The target is 3-oxoacyl-ACP synthase from Bacteroidota.

Target sequence: MENIITKYCLIDSTKVIVDGKTEFENSANESFGDYMKSIYRHYDFKYPKYFKMDNLCKIAFIASEIILKDNEIIKTLDPNRIGVILQNSHSTIDTDLSYVDTIKDKSNYFPSPAIFVYTLPNVMIGEICIRNKFQGENTCFVAKEFDPDFITEYVNNLMDSEKLDVCLTGWADFIDNNYKATLFLVEKIKENQKDNISFRPENLKKINKEG

Starting minibinder sequence: MKTAKEYLKYSLNPDYTPEEREEALMEVYDDLEEAVRRGASPEKIRELEAAGDRLLEVVLGEGELYNP

Co-folded model of the target and the binder:
Amino acid sequence: MENIITKYCLIDSTKVIVDGKTEFENSANESFGDYMKSIYRHYDFKYPKYFKMDNLCKIAFIASEIILKDNEIIKTLDPNRIGVILQNSHSTIDTDLSYVDTIKDKSNYFPSPAIFVYTLPNVMIGEICIRNKFQGENTCFVAKEFDPDFITEYVNNLMDSEKLDVCLTGWADFIDNNYKATLFLVEKIKENQKDNISFRPENLKKINKEG
Amino acid sequence: MKTAKEYLKYSLNPDYTPEEREEALMEVYDDLEEAVRRGASPEKIRELEAAGDRLLEVVLGEGELYNP
């Protein structure tokens, strides 16, 4: 049984899209900090700790707040079954075979490059989890670009194995004033599939291209 | 750009409104980021961060203690 996207938010340098609708525009072409502050004020968020966050945390937090701001039902759910699974390029460790060979003198050989799971940007997940009291599995995977196939498989495994009922997932990145967040709230399908989008890689790709 | 001492006044002077303190809070962390980027002295960075953190505690307290 497929999981569904019940809400999504995309933030790029020009606009905020929520469920396919532009809800805010960076019409003044503000710098990142001023742009995020304008979004914060537009939605009337009341979370002063936000202003101390670094830039990656800021964009991830804002996108998560937009997704969650009117969701009173999520507050009634078991927090151990609500997870946060994100991708980011922040610390792309270049661990090709030649680098591994120069550092480690071992006959251990990984048959193909796997993306090493490294949670360097775990601070942004921590801020989201602290804010929302989510206590389920949370992890940030490092990748050079958003990988919908991987994230869909990983999140579905957690939900289908009954570890999670709800997952906030997607991509958030900030490098040298190039930034984007595309976050999705994923839930198990219920009776009467309304007009919810299926949580499938092709739909994540389509949504991510809106920005 | 305000100094750390100017930001500290927002924490200490009761005549500022909660809205004014929140605005100053937004500004102080923006200024701290800029100071780091521009290579300001460690003393200036430390003082600005301390002023911002103190203001954050005041703003958090206003949201919790009472609603005047």
């Amino acid at each position: 049984m497929e999981n569904i996207i019940t809400k999504y938010c995309l933030i790029d340098s020009t606009k905020v899209i929520v469920d396919g609708k532009t809800e805010f525009e960076n019409s003044a072409n503000e710098s990142f900090g001023d742009y995020m502050k304008s979004i914060y004020r537009h939605y009337d968020f009341k979370y002063p700790k936000y202003f101390k966050m670094d830039n990656l945390c800021k964009i991830a937090f804002i996108a998560s707040e937009i997704i969650l701001k009117d969701n009173e039902i999520i507050k009634t759910l078991d927090p151990n079954r609500i997870g946060v699974i994100l991708q980011n390029s922040h610390s792309t460790i270049d661990t090709d075979l030649s680098y591994v060979d120069t550092i480690k003198d071992k006959s251990n050989y990984f048959p193909s490059p796997a993306i090493f799971v490294y949670t360097l940007p775990n601070v942004m997940i921590g801020e989201i989890c602290i804010r929302n009291k989510f206590q389920g599995e949370n992890t940030c995977f490092v990748a050079k670009e958003f990988d919908p196939d991987f994230i869909t498989e990983y999140v579905n495994n957690l939900m289908d194995s009954e570890k999670l009922d709800v997952c906030l997932t997607g991509w958030a990145d900030f490098i040298d004033n190039n930034y984007k967040a595309t976050l999705f709230l994923v839930e198990k399908i219920k009776e009467n599939q309304k007009d919810n989008i299926s949580f499938r890689p092709e739909n994540l790709k389509k949504i991510n291209k809106e920005g | 750009m305000k100094t750390a001492k100017e930001y500290l006044k927002y924490s200490l002077n009761p005549d500022y409104t909660p809205e004014e303190r929140e605005e100053a809070l937004m500004e102080v962390y923006d200024d701290l980021e800029e100071a780091v980027r521009r290579g300001a002295s460690p003393e200036k960075i430390r003082e600005l961060e301390a002023a911002g953190d103190r203001l954050l505690e005041v703003v958090l307290g206003e949201g919790e203690l009472y609603n005047p």

All structures and binding outcomes described here are computational predictions; none has been measured.

## Candidate 1

The swaps M26E/D53Y/L56Y span binder helices 2 and 3. Met26 rests against target Lys37, Arg41 and Phe51, Asp53 forms a salt bridge with target Lys52, and Leu56 touches target Pro48. This variant is predicted to be a far weaker binder than the starting sequence, which remains the working design. No reliable bound arrangement emerges. Lost hydrophobic packing, a broken charge pair and added bulk could each contribute.

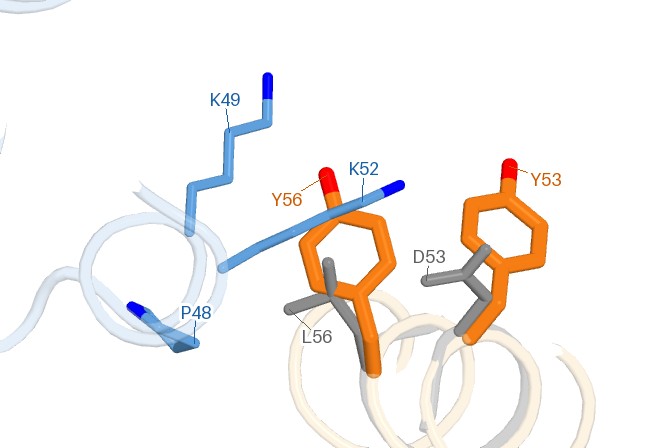
L56Y/D53Y overlaid on the earlier pose near target Pro48, Lys49 and Lys52, with old side chains gray, new ones orange and target residues blue. Dashes in these pictures mark polar contacts in a single prediction; the text goes by what most predictions agree on, which may be fewer bonds.

## Candidate 2

Y29F/D53R alters binder Tyr29, which lies against target Phe51 and Lys52, and Asp53, the partner of that same lysine. When modeled, the pair appears to impair binding severely, and the binder cannot be placed with confidence. Arginine probably repels Lys52, although removing the tyrosine hydroxyl may also matter.

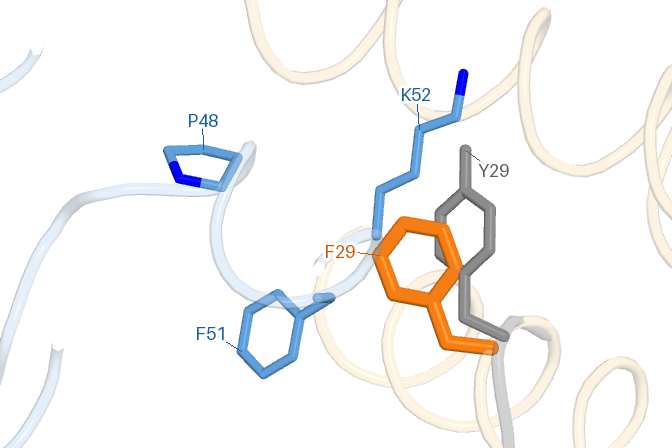
Y29F overlaid on the earlier pose, with target Pro48, Phe51 and Lys52.

## Candidate 3

M26E/D53W replaces the binder methionine that covers target Lys37, Arg41 and Phe51, and the aspartate paired with target Lys52. So edited, the binder is expected to bind much less strongly. Its position becomes uncertain. Glutamate might seem suited to the nearby positive charges, but it is probably a poor partner for the Phe51 ring, and tryptophan cannot supply a salt bridge.

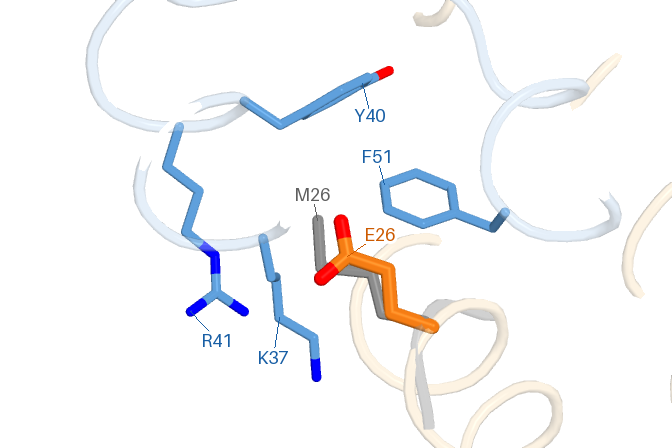
M26E overlaid on the earlier pose, with target Lys37, Tyr40, Arg41 and Phe51.

## Candidate 4

On binder helix 2, Glu23 and Asp30 form salt bridges with target Arg41 and Lys37, respectively. If E23Q/D30N is introduced, the predicted verdict is severe impairment, with no dependable complex. Because amides preserve roughly the shape of the acids, the likely requirement is negative charge at one or both positions.

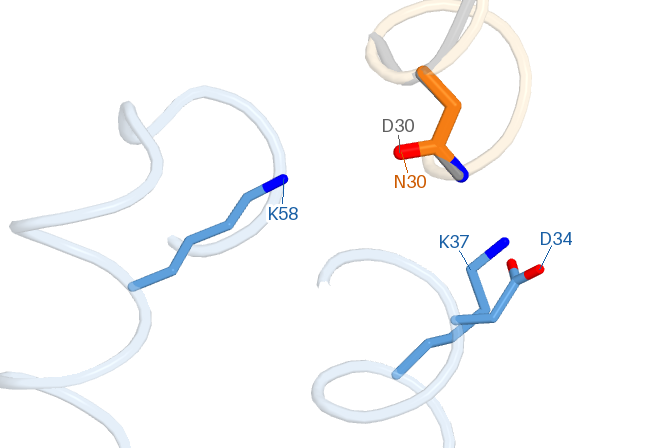
D30N overlaid on the earlier pose, with target Asp34, Lys37 and Lys58.

## Candidate 5

E22M/Y29E changes binder Glu22, which only grazes target Tyr40 and Phe51, and Tyr29, which leans on target Phe51 and Lys52. Compared with the working design, it produces much looser predicted binding. No clear binding mode remains. Exchanging an aromatic ring for a charge beside Phe51 is a plausible cause, though the swaps are not tested separately.

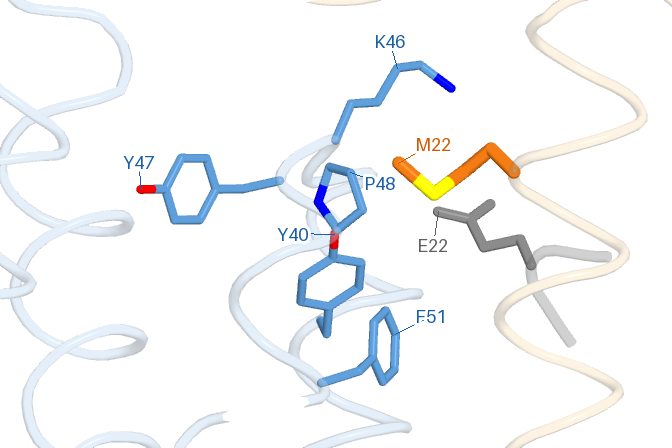
E22M with target Tyr40, Lys46, Tyr47, Pro48 and Phe51.

## Candidate 6

Y29I/D30Y removes the binder ring that meets target Phe51 and Lys52, along with the acid that pairs with target Lys37. Adding these swaps should make binding far weaker, according to the prediction, which finds no convincing placement. A branched aliphatic residue and a relocated ring apparently cannot stand in for the original packing and charge pair.

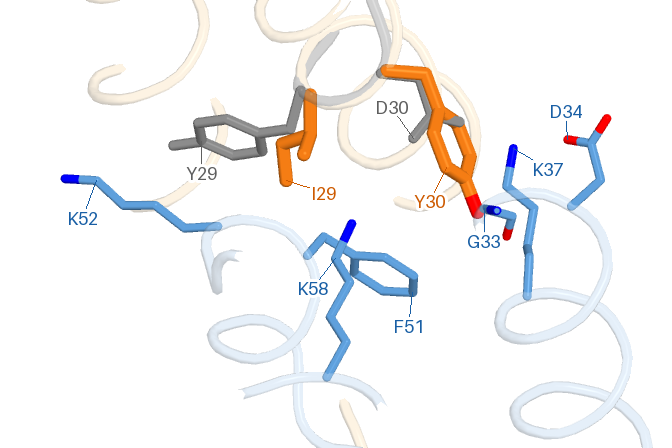
Y29I/D30Y overlaid on the earlier pose, with target residues including Lys37, Phe51 and Lys52.

## Candidate 7

L12T/L60E involves binder Leu12, on helix 1 and without lasting target contact, and Leu60, on helix 3 against target Pro48 and Lys49. This variant is computed to be a stronger binder than the working design, and both swaps are carried forward.

Thr12 makes no steady contact, Glu60 still touches Pro48, and binder Leu56 now reaches Lys49. Binder Leu25 loses target Phe51, and binder Glu33 loses its hydrogen bond to target Asn55. An acid may suit this lysine-rich surface, but no new salt bridge appears here, so the contacts do not clearly explain the gain.

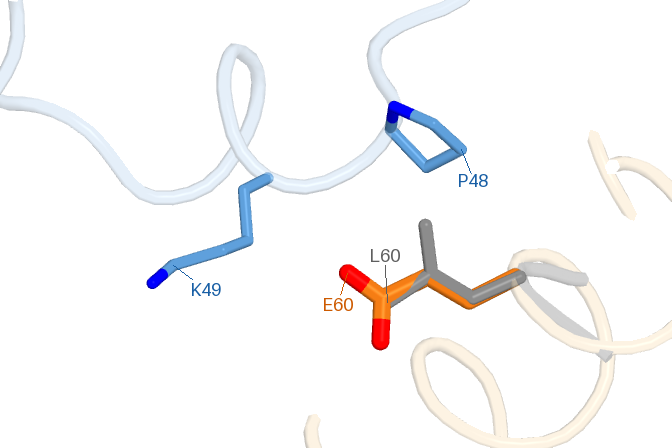
L60E near target Pro48 and Lys49, with the old binder overlaid on the new pose.

## Candidate 8

In L8R/L25A/V59S, binder Leu8 has no stable target partner, whereas Leu25 and Val59 both touch target Pro48. The modeled combination appears to impair binding greatly.

Arg8 remains unengaged, Ala25 and Ser59 merely brush Pro48, and binder Glu60 loses that contact. Binder Glu22 gains a salt bridge to target Lys46, while Met26 and Leu56 reach target Tyr40 and Lys52, respectively. These additions seem unable to offset thinner hydrophobic cover around the proline.

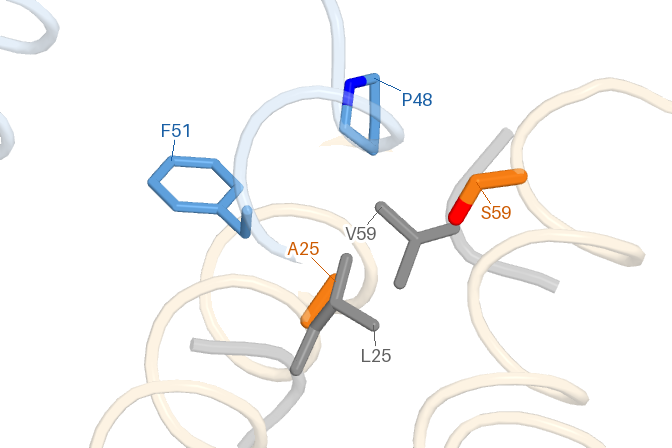
L25A/V59S with target Pro48 and Phe51.

## Candidate 9

G39L/P42V/E49F affects binder Gly39 in a loop and Pro42 in helix 3, neither in steady contact, and Glu49, which skims target Lys52. With these swaps, the binder is predicted to bind much less strongly, and no trustworthy pose results. Lost contacts hardly explain this. The glycine and proline may help shape the turn that aligns the binding helices.

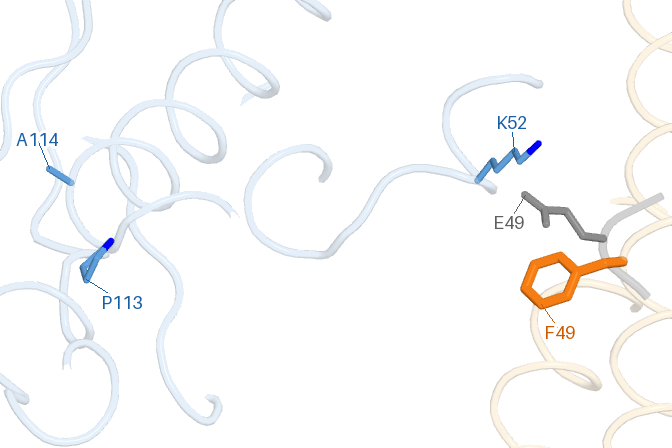
E49F with target Lys52, Pro113 and Ala114.

## Candidate 10

E19D/L25A shortens binder Glu19, which has no persistent target contact, and Leu25, which sits against target Pro48. If the pair is introduced, the computed verdict is impairment.

Asp19 stays free, and Ala25 meets target Phe51 instead of Pro48. Binder Glu22 also gains Phe51, Met26 gains target Tyr40, and Leu56 trades target Lys49 for Lys52. Alanine is probably too short to reproduce leucine's packing on the proline.

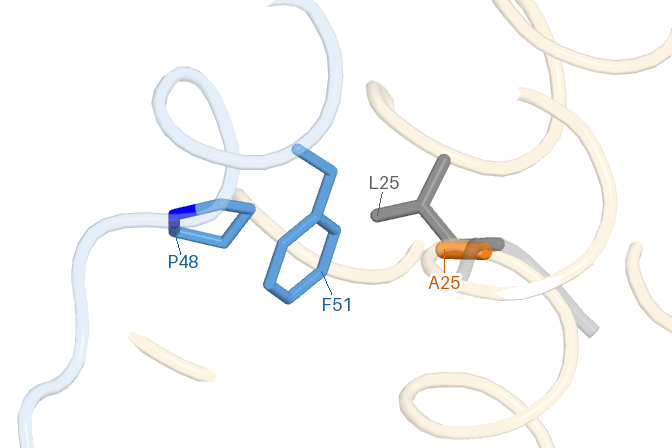
L25A with target Pro48 and Phe51.

## Candidate 11

L25A/N67E again trims the binder leucine beside target Pro48, now with a swap at Asn67, a loop residue lacking steady target contact. Relative to the working design, this produces looser predicted binding. Glu67 finds no partner, Ala25 touches target Phe51, and the other contacts rearrange as in candidate 10. The repetition points to the shared L25A, although it is never tested alone.

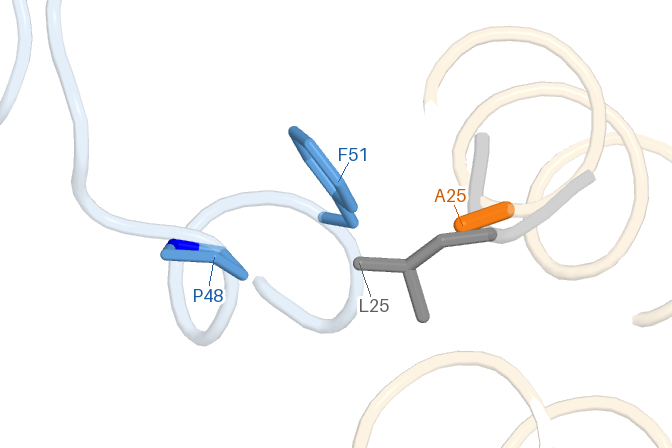
L25A beside target Pro48 and Phe51.

## Candidate 12

E19D/G63I changes binder Glu19 on helix 2 and Gly63 on helix 3, neither of which consistently touches the target. Adding these swaps is expected to make binding tighter, and both enter the working design.

Asp19 still has no partner, but Ile63 lies against target Lys46 and Pro48. The gain plausibly comes from extending the hydrophobic surface around the proline, where glycine offers no side chain. A contribution from Asp19 cannot be excluded.

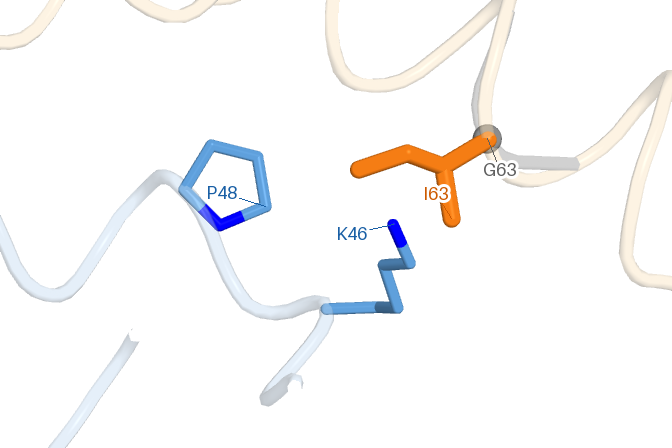
G63I with target Lys46 and Pro48.

## Candidate 13

L25A/E64T replaces binder Leu25, still against target Pro48, and Glu64, which has no regular target contact. This variant is predicted to bind about as well as the working design and is not retained.

The pose shifts, with Thr64 unengaged and binder Ala25, Glu22 and Leu56 meeting target Phe51. Leu56 also exchanges target Lys49 for Lys52, and binder Val36 leaves target Ile115. Ile63 may cushion the loss of leucine near Pro48, or Thr64 may compensate indirectly.

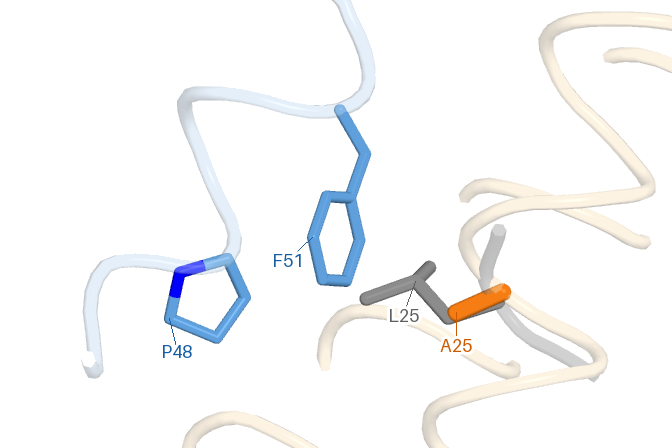
L25A near target Pro48 and Phe51.

## Candidate 14

L25F/M26W enlarges binder Leu25, which touches target Pro48, and Met26, which now touches target Arg41 and Phe51. As modeled, the pair appears to weaken binding sharply.

Phe25 spans Pro48 and Phe51, and Trp26 adds target Lys37 and Tyr40 to the methionine's contacts. The binder shifts, pairing its Glu22 with target Lys46 and separating its Val36 from target Ile115. Broader contact need not mean a better fit: the rigid rings may prevent helix 2 from seating well.

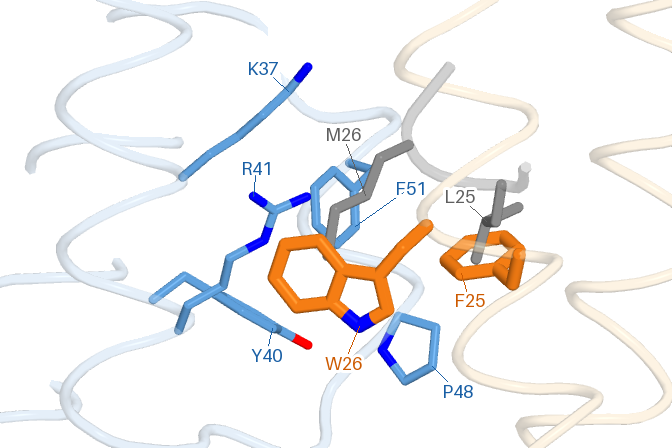
M26W/L25F with target Lys37, Tyr40, Arg41, Pro48 and Phe51.

## Candidate 15

L8R/L25A/V59S returns on the design containing Ile63. Binder Leu8 still lacks a target partner, and Leu25 and Val59 touch target Pro48. Edited this way, the binder is expected to bind far less strongly.

In a shifted pose, Arg8 stays free, Ala25 meets target Phe51 and Ser59 retains Pro48. Binder Asp19 and Glu22 form salt bridges with target Lys46, Glu22 hydrogen-bonds to target Tyr40, and Val36 loses target Ile115. As in candidate 8, new polar contacts seem a poor substitute for aliphatic bulk.

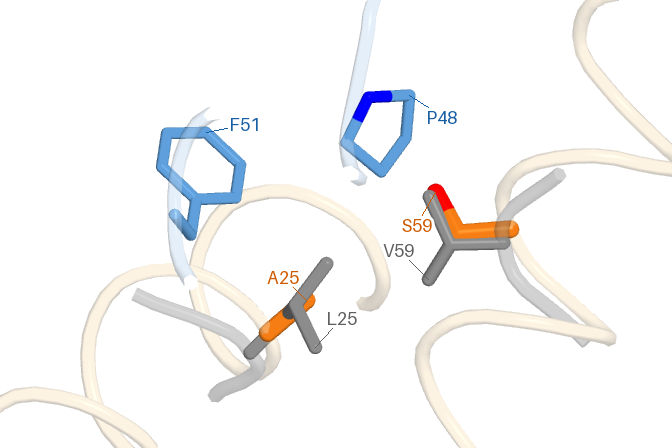
L25A/V59S beside target Pro48 and Phe51.

## Candidate 16

Binder Leu56 and Glu60 both lie against target Pro48 and Lys49 in the working design, where Glu60 now also forms a salt bridge with Lys49. If L56F/E60P is introduced, the predicted verdict is a large loss of binding, without a well-defined complex. Proline removes the charge and probably distorts helix 3, while phenylalanine may crowd the site.

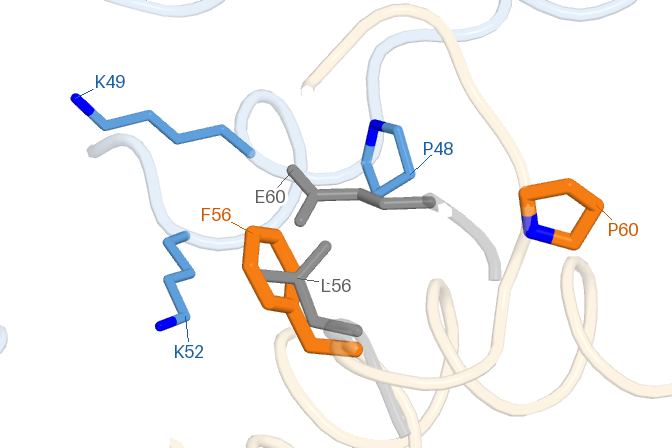
L56F/E60P with target Pro48, Lys49 and Lys52.

## Candidate 17

Y29A/E60L truncates binder Tyr29, which covers target Phe51 and Lys52, and restores leucine in place of Glu60, which touches target Pro48 and pairs with Lys49. Against the working design, it produces much looser computed binding, and the docking is unresolved. Since the starting design docks with Leu60, the missing tyrosine ring is the likelier main cause.

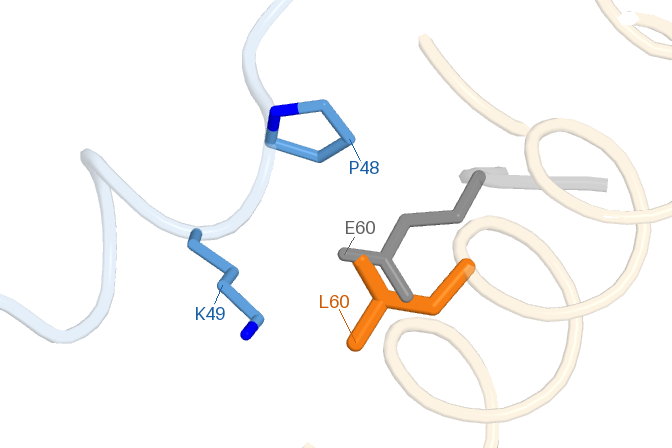
E60L with target Pro48 and Lys49.

## Candidate 18

A4G/L8R/E64T changes binder Ala4 and Leu8 on helix 1 and Glu64 on helix 3, none in sustained contact with the target. Adding these swaps should make binding tighter, by prediction, and all are kept.

The new residues make no steady target contact either, but the pose shifts. Binder Leu25 regains target Phe51, and Met26 gains a backbone hydrogen bond with target Lys37, while Val36 and Leu56 lose target Ile115 and Lys49, respectively. The benefit is presumably indirect and cannot be assigned to any single swap.

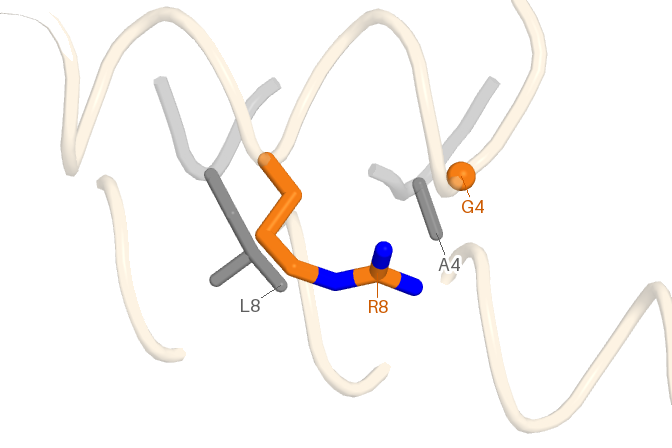
A4G/L8R, with no target residue near enough to be drawn.

## What the predictions favor

The best design overall is candidate 18, which carries A4G/L8R/L12T/E19D/L60E/G63I/E64T. It has a confidently modeled interface and is predicted to bind far better than the starting design.

Final sequence: MKTGKEYRKYSTNPDYTPDEREEALMEVYDDLEEAVRRGASPEKIRELEAAGDRLLEVVEGEITLYNP

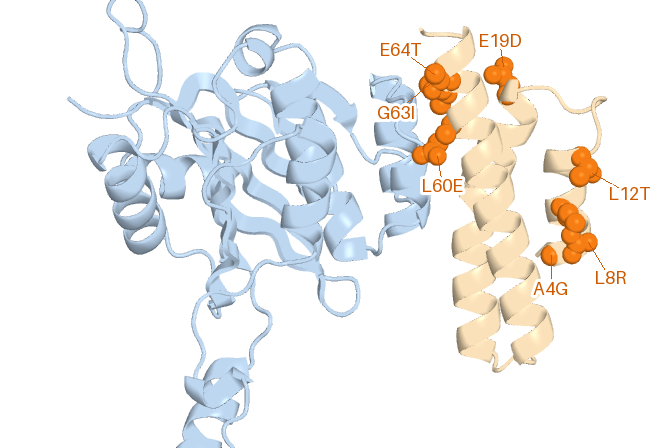
The whole final complex, with the target pale blue, the binder pale orange and the side chains that differ from the start as orange spheres.

The predictions favor a binder whose helices 2 and 3 cover target Pro48 and Phe51 with hydrophobic side chains. Medium-sized aliphatic residues, binder Leu25, Leu56, Val59 and Ile63, surround the proline. Leu25, the flexible Met26 and the aromatic Tyr29 meet the phenylalanine.

Around this patch, they favor acids facing the target's positive charges. Binder Glu22 pairs with target Lys46, Glu23 with Arg41, Glu27 and Asp30 with Lys37, Asp53 with Lys52, and Glu60 with Lys49.

Because every candidate combines swaps, the cautions for individual binder positions are inferences. The predictions disfavor removing the acids at 23, 30 and 53, replacing Met26 or Tyr29, placing aromatic rings at 25 or 56, and shrinking Leu25 and Val59 together; candidates with Ala25 at best break even. They also argue against proline at 60 and against changing Gly39, Pro42 and Glu49 together, even though those residues scarcely meet the target.